# Nanobody mutations against a HEPN AbiU2-like protein

The target is a HEPN AbiU2-like domain-containing protein from Alphaproteobacteria.

Target sequence: MSESYPLTFNDEDLRLYEKLDAAARDLHDSMAYGAFIMKKGWKAKPWSRGSIYLQQSAFVTSMIVSYVRAFSTSFGWPKLPPAYVDAFDETEKALHERIVTQRNQLYAHTDSVSYPVKPWASEIHSDIIQFRVLELPYDDILKLAEMCRKIVHLCKVDQKAIKDRYL

Starting nanobody, numbered sequentially: QLQLVESGGGLVQAGGSLRLSCTASGSTVKMGWFRQGPGKEREFVASIWVYFGTTYYVDSVKGRFTISRDNAKNTLYLQMNSLKSEDTAVYYCAASTMVILENFQHWGKGTRVTVSS

In silico complex, binder last:
Amino acid sequence: MSESYPLTFNDEDLRLYEKLDAAARDLHDSMAYGAFIMKKGWKAKPWSRGSIYLQQSAFVTSMIVSYVRAFSTSFGWPKLPPAYVDAFDETEKALHERIVTQRNQLYAHTDSVSYPVKPWASEIHSDIIQFRVLELPYDDILKLAEMCRKIVHLCKVDQKAIKDRYL
Amino acid sequence: QLQLVESGGGLVQAGGSLRLSCTASGSTVKMGWFRQGPGKEREFVASIWVYFGTTYYVDSVKGRFTISRDNAKNTLYLQMNSLKSEDTAVYYCAASTMVILENFQHWGKGTRVTVSS
């Protein structure tokens, strides 16, 4: 019968261990959102009828935000080191940068480049707003899921290495 | 305590080929080859991410050297083709067991490669 007992890490190791755990959860969430999009077969455009584009947009946003959060700094926790991204090949690195850019654009202030408003003279008094459609092709969703699995694996390796220092 | 044991070094004529091997006694995340030529500092040659297969090479060996791994034997290889006299060096196997440290924590004793003209 194996015994179970608590381990007391120093502050730096504890913060890193907690970050690795949180990053792995964020990456699992990103994979789950992507899998759900693909399971639903969503390919809606902003002008599609019904609520499907709204639902799709929320899940794509959640997938992107969860992914990037794994690599971001937060209060009391460091960001994942750059070495984690070095495990990616060139196409994976390119997708990583596109996802980071898309997340940043979700939170950027509105400007004339991102959200142009075209005034229109009509009796309805509506303006035409042009949007950049937020999409990620299914091949990229699949690639992102594989990238997430790679990083989760590395997180587990480092967590084990930290724990082994206290056994 | 991770052990790295190199083999396959020797004397070879310029233009020839040689394959280096390195067997690791335990699990690794990344492995690589470094070399130290006469009167020179140790330099990076090639690396591979063990589970993902992503590889990196120094420019001077691209197209001539191939790093690979046999997972069943836990063995790293460096296939060296079109060898030049400037490839003469002691070649060291290196391994990392942690990503966060960003460097290689474990080193072999090296195997000598001599390229004659």

All structures and binding outcomes here are computed predictions, not measurements.

## 1. Binder positions 97 and 99

Does mutating threonine 97 to tyrosine and valine 99 to lysine make the binder less effective?

Prediction: Yes, far less effective. Val99 normally sits against target Ala83, Tyr84, Leu154 and Asp158. The candidate cannot be placed reliably, but a charge plausibly suits this largely nonpolar patch poorly. Tyr97 also adds bulk where threonine only grazes target Val157.

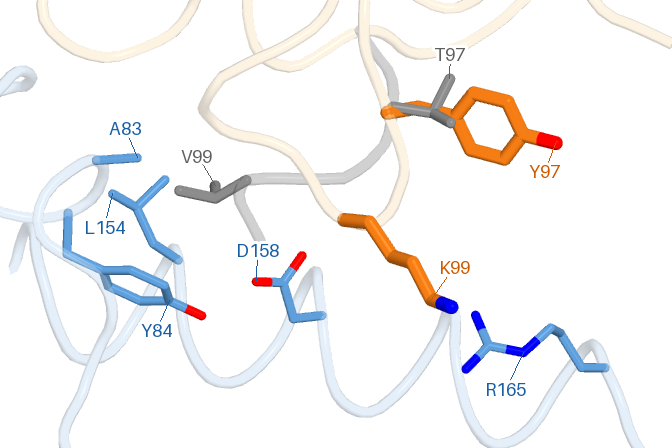
Valine 99 to lysine and threonine 97 to tyrosine, overlaid on the earlier pose, with old side chains gray, new ones orange and target Ala83, Tyr84, Leu154 and Asp158 blue. These views use one predicted model apiece and draw its polar contacts as dashes; a bond that most other predictions lack is treated as absent in the text.

## 2. Binder positions 52, 54 and 100

True or false: mutating phenylalanine 52 to histidine, threonine 54 to serine and isoleucine 100 to leucine weakens binding.

Prediction: True, by a wide margin. Originally, Phe52 lies against target Ala87, Lys150, His153 and Leu154, and Ile100 against target Leu16, Pro81 and Asp158. Histidine may be too polar, though without a dependable model the cause stays open.

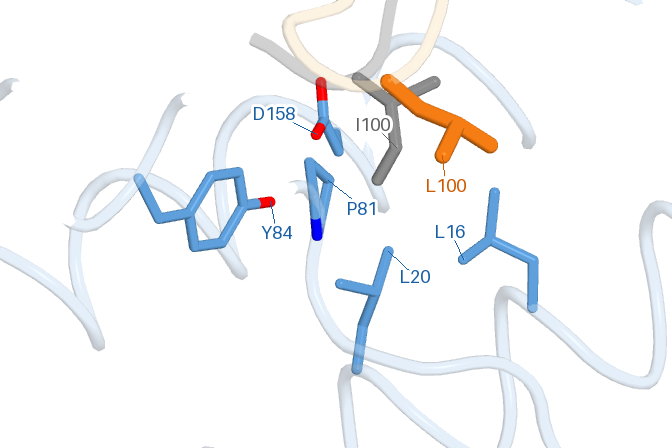
Isoleucine 100 to leucine, near target Leu16, Pro81 and Asp158.

## 3. Binder positions 97 and 98

Does mutating threonine 97 to isoleucine and methionine 98 to leucine leave binding intact?

Prediction: No, it severely impairs binding. Flexible Met98 rests on target Ala161, and branched leucine may fit there less well. No trustworthy complex emerges to confirm this.

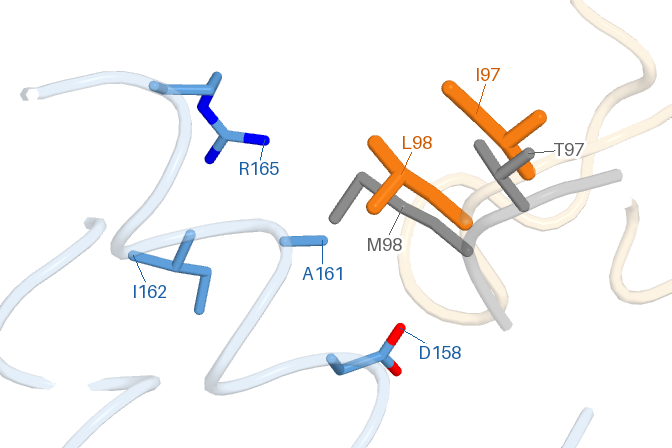
Methionine 98 to leucine and threonine 97 to isoleucine, near target Asp158, Ala161 and Ile162.

## 4. Binder positions 49 and 98

Is the binder less effective after mutating tryptophan 49 to tyrosine and methionine 98 to leucine?

Prediction: Yes, less effective. Trp49 covers target Asp86, Ala87 and Leu154 and hydrogen-bonds to the Asp86 backbone. Tyrosine may not manage both jobs, but the candidate's placement is uncertain and Leu98 could share the blame.

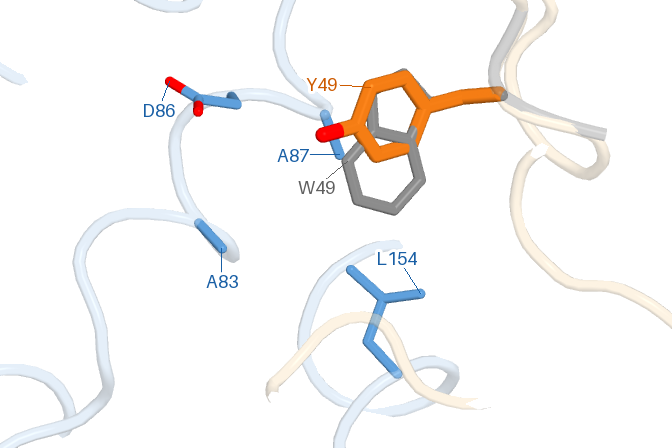
Tryptophan 49 to tyrosine, overlaid on the earlier pose beside target Asp86, Ala87 and Leu154.

## 5. Binder positions 52 and 99

True or false: after mutating phenylalanine 52 to isoleucine and valine 99 to lysine, the nanobody binds less well than the best design so far.

Prediction: True, far less well. Both original residues touch target Leu154, so removing a ring and adding a charge may disrupt a shared hydrophobic patch. The new contacts cannot be modelled reliably.

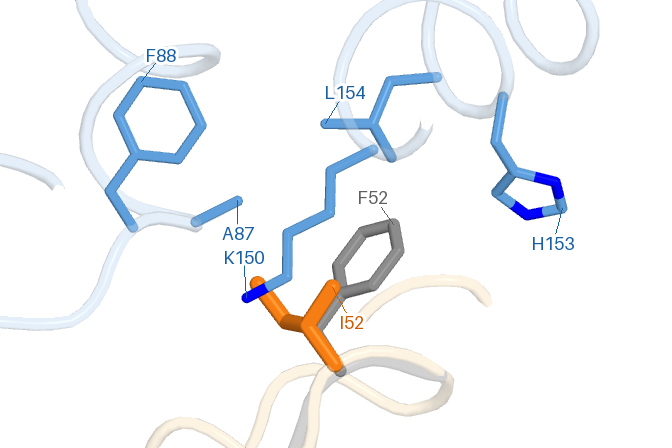
Phenylalanine 52 to isoleucine, overlaid on the earlier pose beside target Ala87, Lys150, His153 and Leu154.

## 6. Binder positions 29, 52 and 100

Is binding preserved on mutating valine 29 to tyrosine, phenylalanine 52 to leucine and isoleucine 100 to leucine?

Prediction: No, it is greatly impaired. Val29 only brushes target Leu154 and Val157, whereas Phe52 and Ile100 are well engaged. The leucines remain hydrophobic, so shape or the bulk of Tyr29 may matter, but no convincing arrangement shows which.

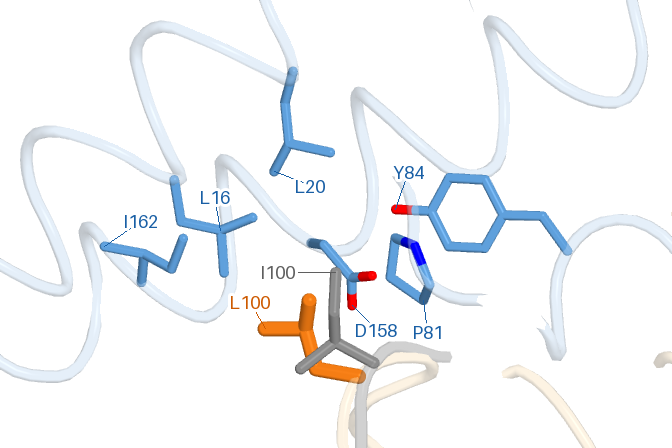
Isoleucine 100 to leucine, near target Leu16, Leu20, Pro81 and Tyr84.

## 7. Binder positions 54, 97 and 101

Does mutating threonine 54 to valine, threonine 97 to isoleucine and leucine 101 to threonine make the binder less effective?

Prediction: No, more effective. Val54 trades a hydrogen bond to the target's Ala87 backbone for packing against Ala87, Phe88 and Asp89. Ile97 and Thr101 make no lasting target contact, though neighbouring Met98 now reaches target Asp158. No single mutation can be credited, and all three carry forward.

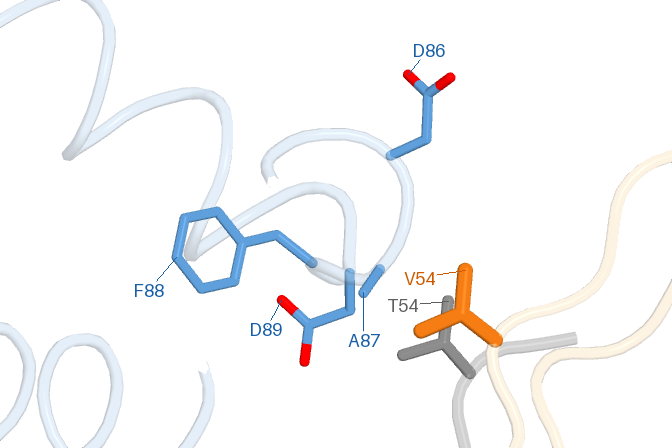
Threonine 54 to valine, beside target Ala87, Phe88 and Asp89.

## 8. Binder positions 51 and 100

True or false: mutating tyrosine 51 to aspartate and isoleucine 100 to tyrosine weakens binding.

Prediction: False; it binds better now. Asp51 replaces packing against target His153 and Val157 with a hydrogen bond to His153, a natural partner for a carboxylate. Tyr100 touches less of the target than isoleucine does, but retains Leu16, Pro81 and the bond from its own backbone to Asp158. Both mutations are kept, their separate effects unknown.

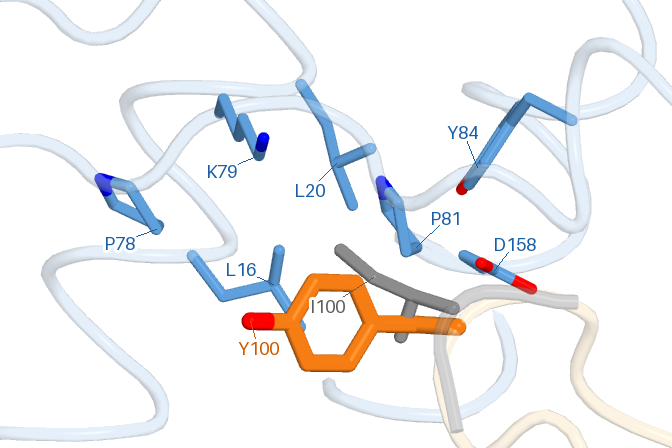
Isoleucine 100 to tyrosine, near target Leu16, Pro81 and Asp158.

## 9. Binder positions 49 and 98

Does mutating tryptophan 49 to histidine and methionine 98 to leucine leave binding intact?

Prediction: No, it impairs binding. The smaller His49 loses target Ala83, Leu154 and the hydrogen bond to the Asp86 backbone. Leu98 only skims the helix where methionine rests on target Asp158, Ala161 and Ile162. Either loss could explain the decline.

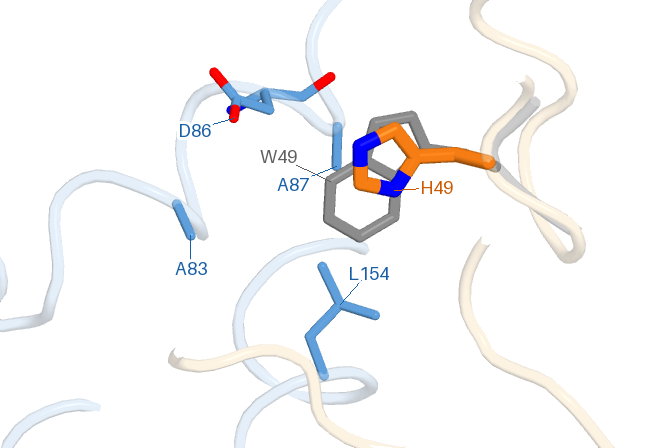
Tryptophan 49 to histidine, beside target Ala83, Asp86, Ala87 and Leu154.

## 10. Binder positions 54 and 103

Is the binder less effective after mutating valine 54 to threonine and asparagine 103 to threonine?

Prediction: No; about equally effective. Thr54 regains its hydrogen bond to the target's Ala87 backbone but gives up Phe88 and Asp89, apparently an even trade. Neither residue at binder position 103 steadily touches the target. The mutations are not kept.

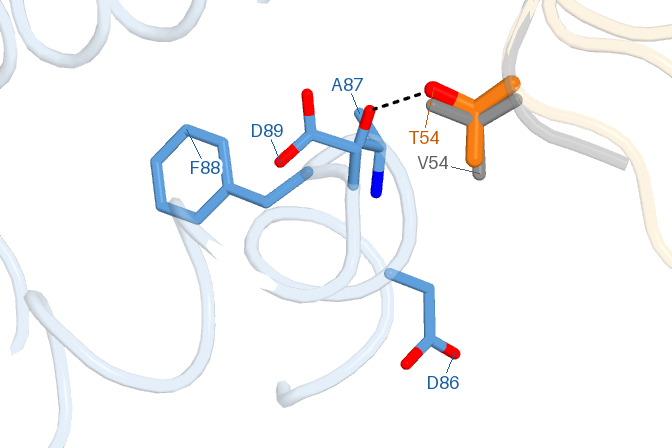
Valine 54 to threonine, beside target Ala87, Phe88 and Asp89.

## 11. Binder positions 54 and 98

True or false: after mutating valine 54 to threonine and methionine 98 to leucine, the nanobody falls short of the best design so far.

Prediction: True, it binds less well. Leu98 keeps target Ala161 but loses Asp158 and Ile162, while binder Val99 stops packing against target Leu154 and Asp158. Since Thr54 appears tolerated in candidate 10, leucine is the likelier cause.

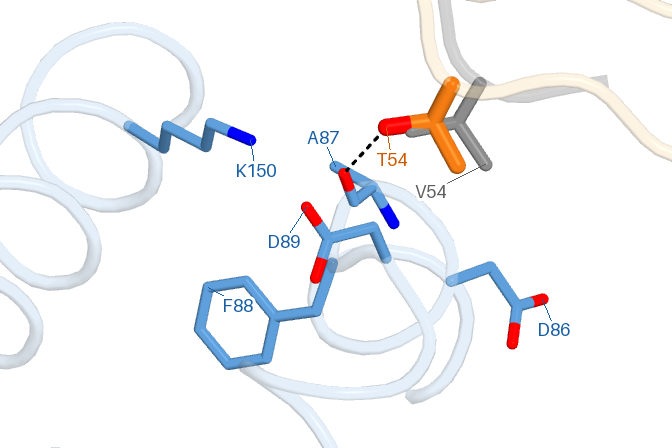
Valine 54 to threonine, near target Asp86, Ala87, Phe88 and Asp89.

## 12. Binder positions 52, 98 and 100

Is binding preserved on mutating phenylalanine 52 to tyrosine, methionine 98 to leucine and tyrosine 100 to tryptophan?

Prediction: No, it is impaired. Trp100 spreads onto target Leu20, Pro78, Leu80 and Tyr84, and Tyr52 exchanges contact with target His153 for a hydrogen bond to the Lys150 backbone. Leu98 again sits loosely, which may outweigh the added contacts.

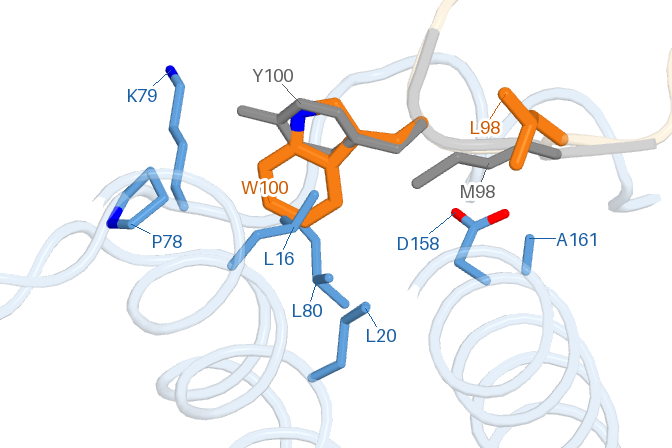
Tyrosine 100 to tryptophan and methionine 98 to leucine, near target Leu20, Pro78, Asp158 and Ala161.

## 13. Binder positions 54 and 96

Does mutating valine 54 to threonine and serine 96 to lysine make the binder less effective?

Prediction: No, more effective. Thr54 again bonds to the target's Ala87 backbone. Lys96 only grazes target Ala83, yet target Asp86 gains a salt bridge with binder Lys30 and another hydrogen bond from binder Trp49. Given candidate 10, an indirect effect of Lys96 seems plausible. Both mutations carry forward.

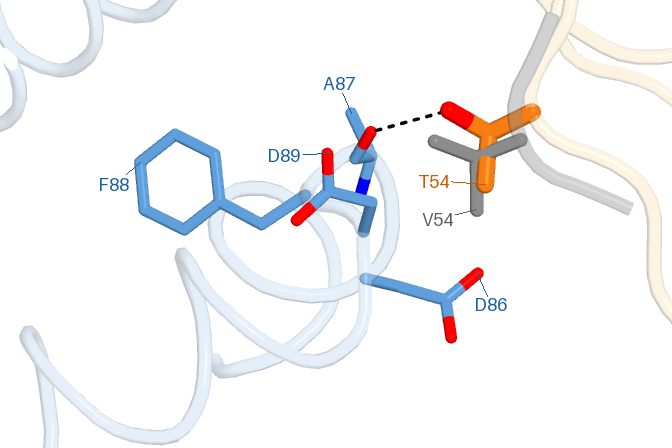
Valine 54 to threonine, beside target Asp86, Ala87 and Phe88.

## 14. Binder positions 52, 56 and 100

True or false: mutating phenylalanine 52 to glutamine, tyrosine 56 to asparagine and tyrosine 100 to leucine weakens binding.

Prediction: True, it binds far less well. Gln52 retains only target Ala87, and the short Asn56 loses tyrosine's hydrogen bonds to target Asp86 and Lys93. Leu100 preserves its predecessor's contacts, so the missing rings at 52 and 56 probably matter most.

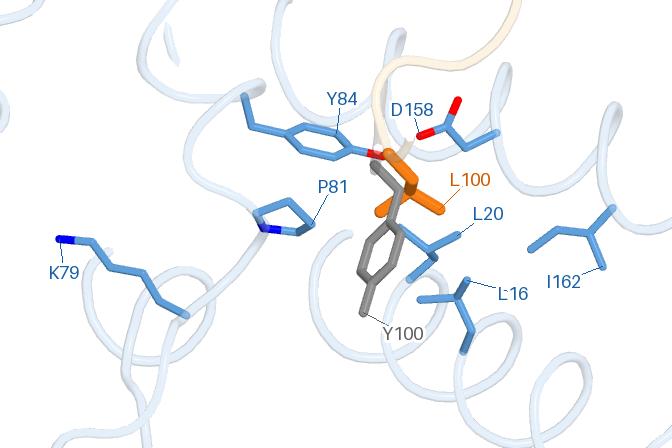
Tyrosine 100 to leucine, near target Leu16, Pro81, Tyr84 and Asp158.

## 15. Binder positions 99, 100 and 102

Does mutating valine 99 to tyrosine, tyrosine 100 to arginine and glutamate 102 to glutamine leave binding intact?

Prediction: No, it severely impairs binding. Bulky Tyr99 leaves target Ala83 for His153 and Val157, and Arg100 puts a positive charge near target Arg165. Gln102 bonds to target Asp86, but binder Lys30 and Trp49 lose their bonds there. Repulsion and this disrupted network may both contribute.

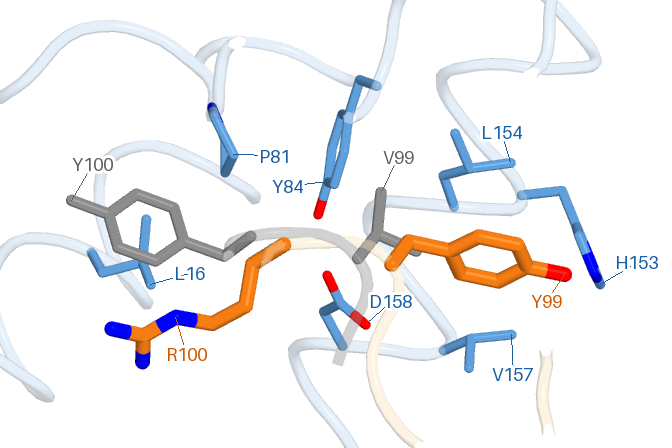
Tyrosine 100 to arginine and valine 99 to tyrosine, near target Leu16, Tyr84, Leu154 and Asp158.

## 16. Binder positions 29 and 49

Is the binder less effective after mutating valine 29 to tryptophan and tryptophan 49 to phenylalanine?

Prediction: Yes, far less effective. Phe49 has no ring NH to donate to target Asp86, whose side chain also loses its bonds to binder Lys30 and Tyr56. Trp29 settles against target Leu154 and Val157, apparently without making up the loss.

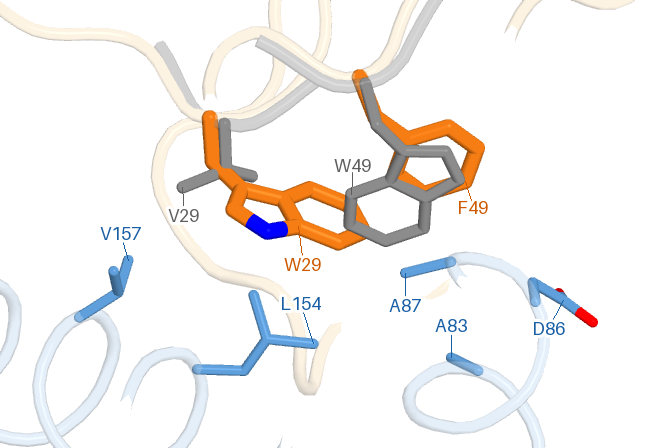
Tryptophan 49 to phenylalanine and valine 29 to tryptophan, near target Asp86, Ala87, Leu154 and Val157.

## What the target wants

Candidate 13 is the best overall, predicted to bind far better than the start. It carries Asp51, Lys96, Ile97, Tyr100 and Thr101, with position 54 back at threonine.

Final sequence: QLQLVESGGGLVQAGGSLRLSCTASGSTVKMGWFRQGPGKEREFVASIWVDFGTTYYVDSVKGRFTISRDNAKNTLYLQMNSLKSEDTAVYYCAAKIMVYTENFQHWGKGTRVTVSS

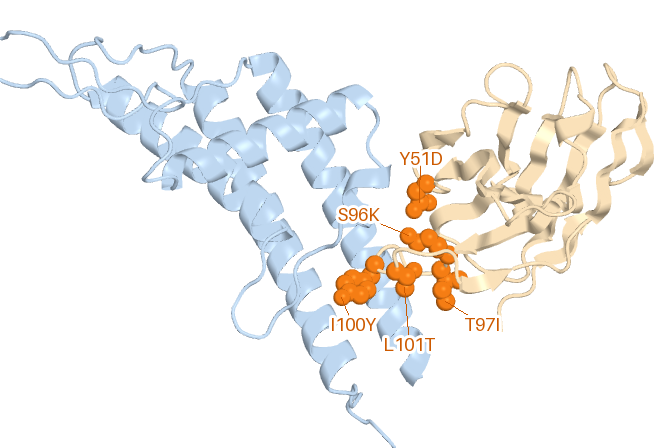
The final complex, with the target pale blue, the binder pale orange and side chains that differ from the start as orange spheres.

The predictions favor surrounding target Asp86 with a positive charge, Lys30, and aromatic hydrogen-bond donors, Trp49 and Tyr56. They also favor nonpolar packing on the target's helices from aromatic Phe52, flexible Met98 and compact Val99, with the backbone at 99 and 100 bonding to target Asp158. An acceptor at 51 appears to suit target His153, and tyrosine at 100 fits beside target Leu16 and Pro81. Position 54 accepts threonine or valine.

The predictions disfavor candidates with smaller rings at 49, replacements for Phe52, asparagine at 56, leucine at 98, lysine or tyrosine at 99, arginine at 100, or large aromatics at 29. Each of these appears only alongside other mutations, so its individual cost remains an inference.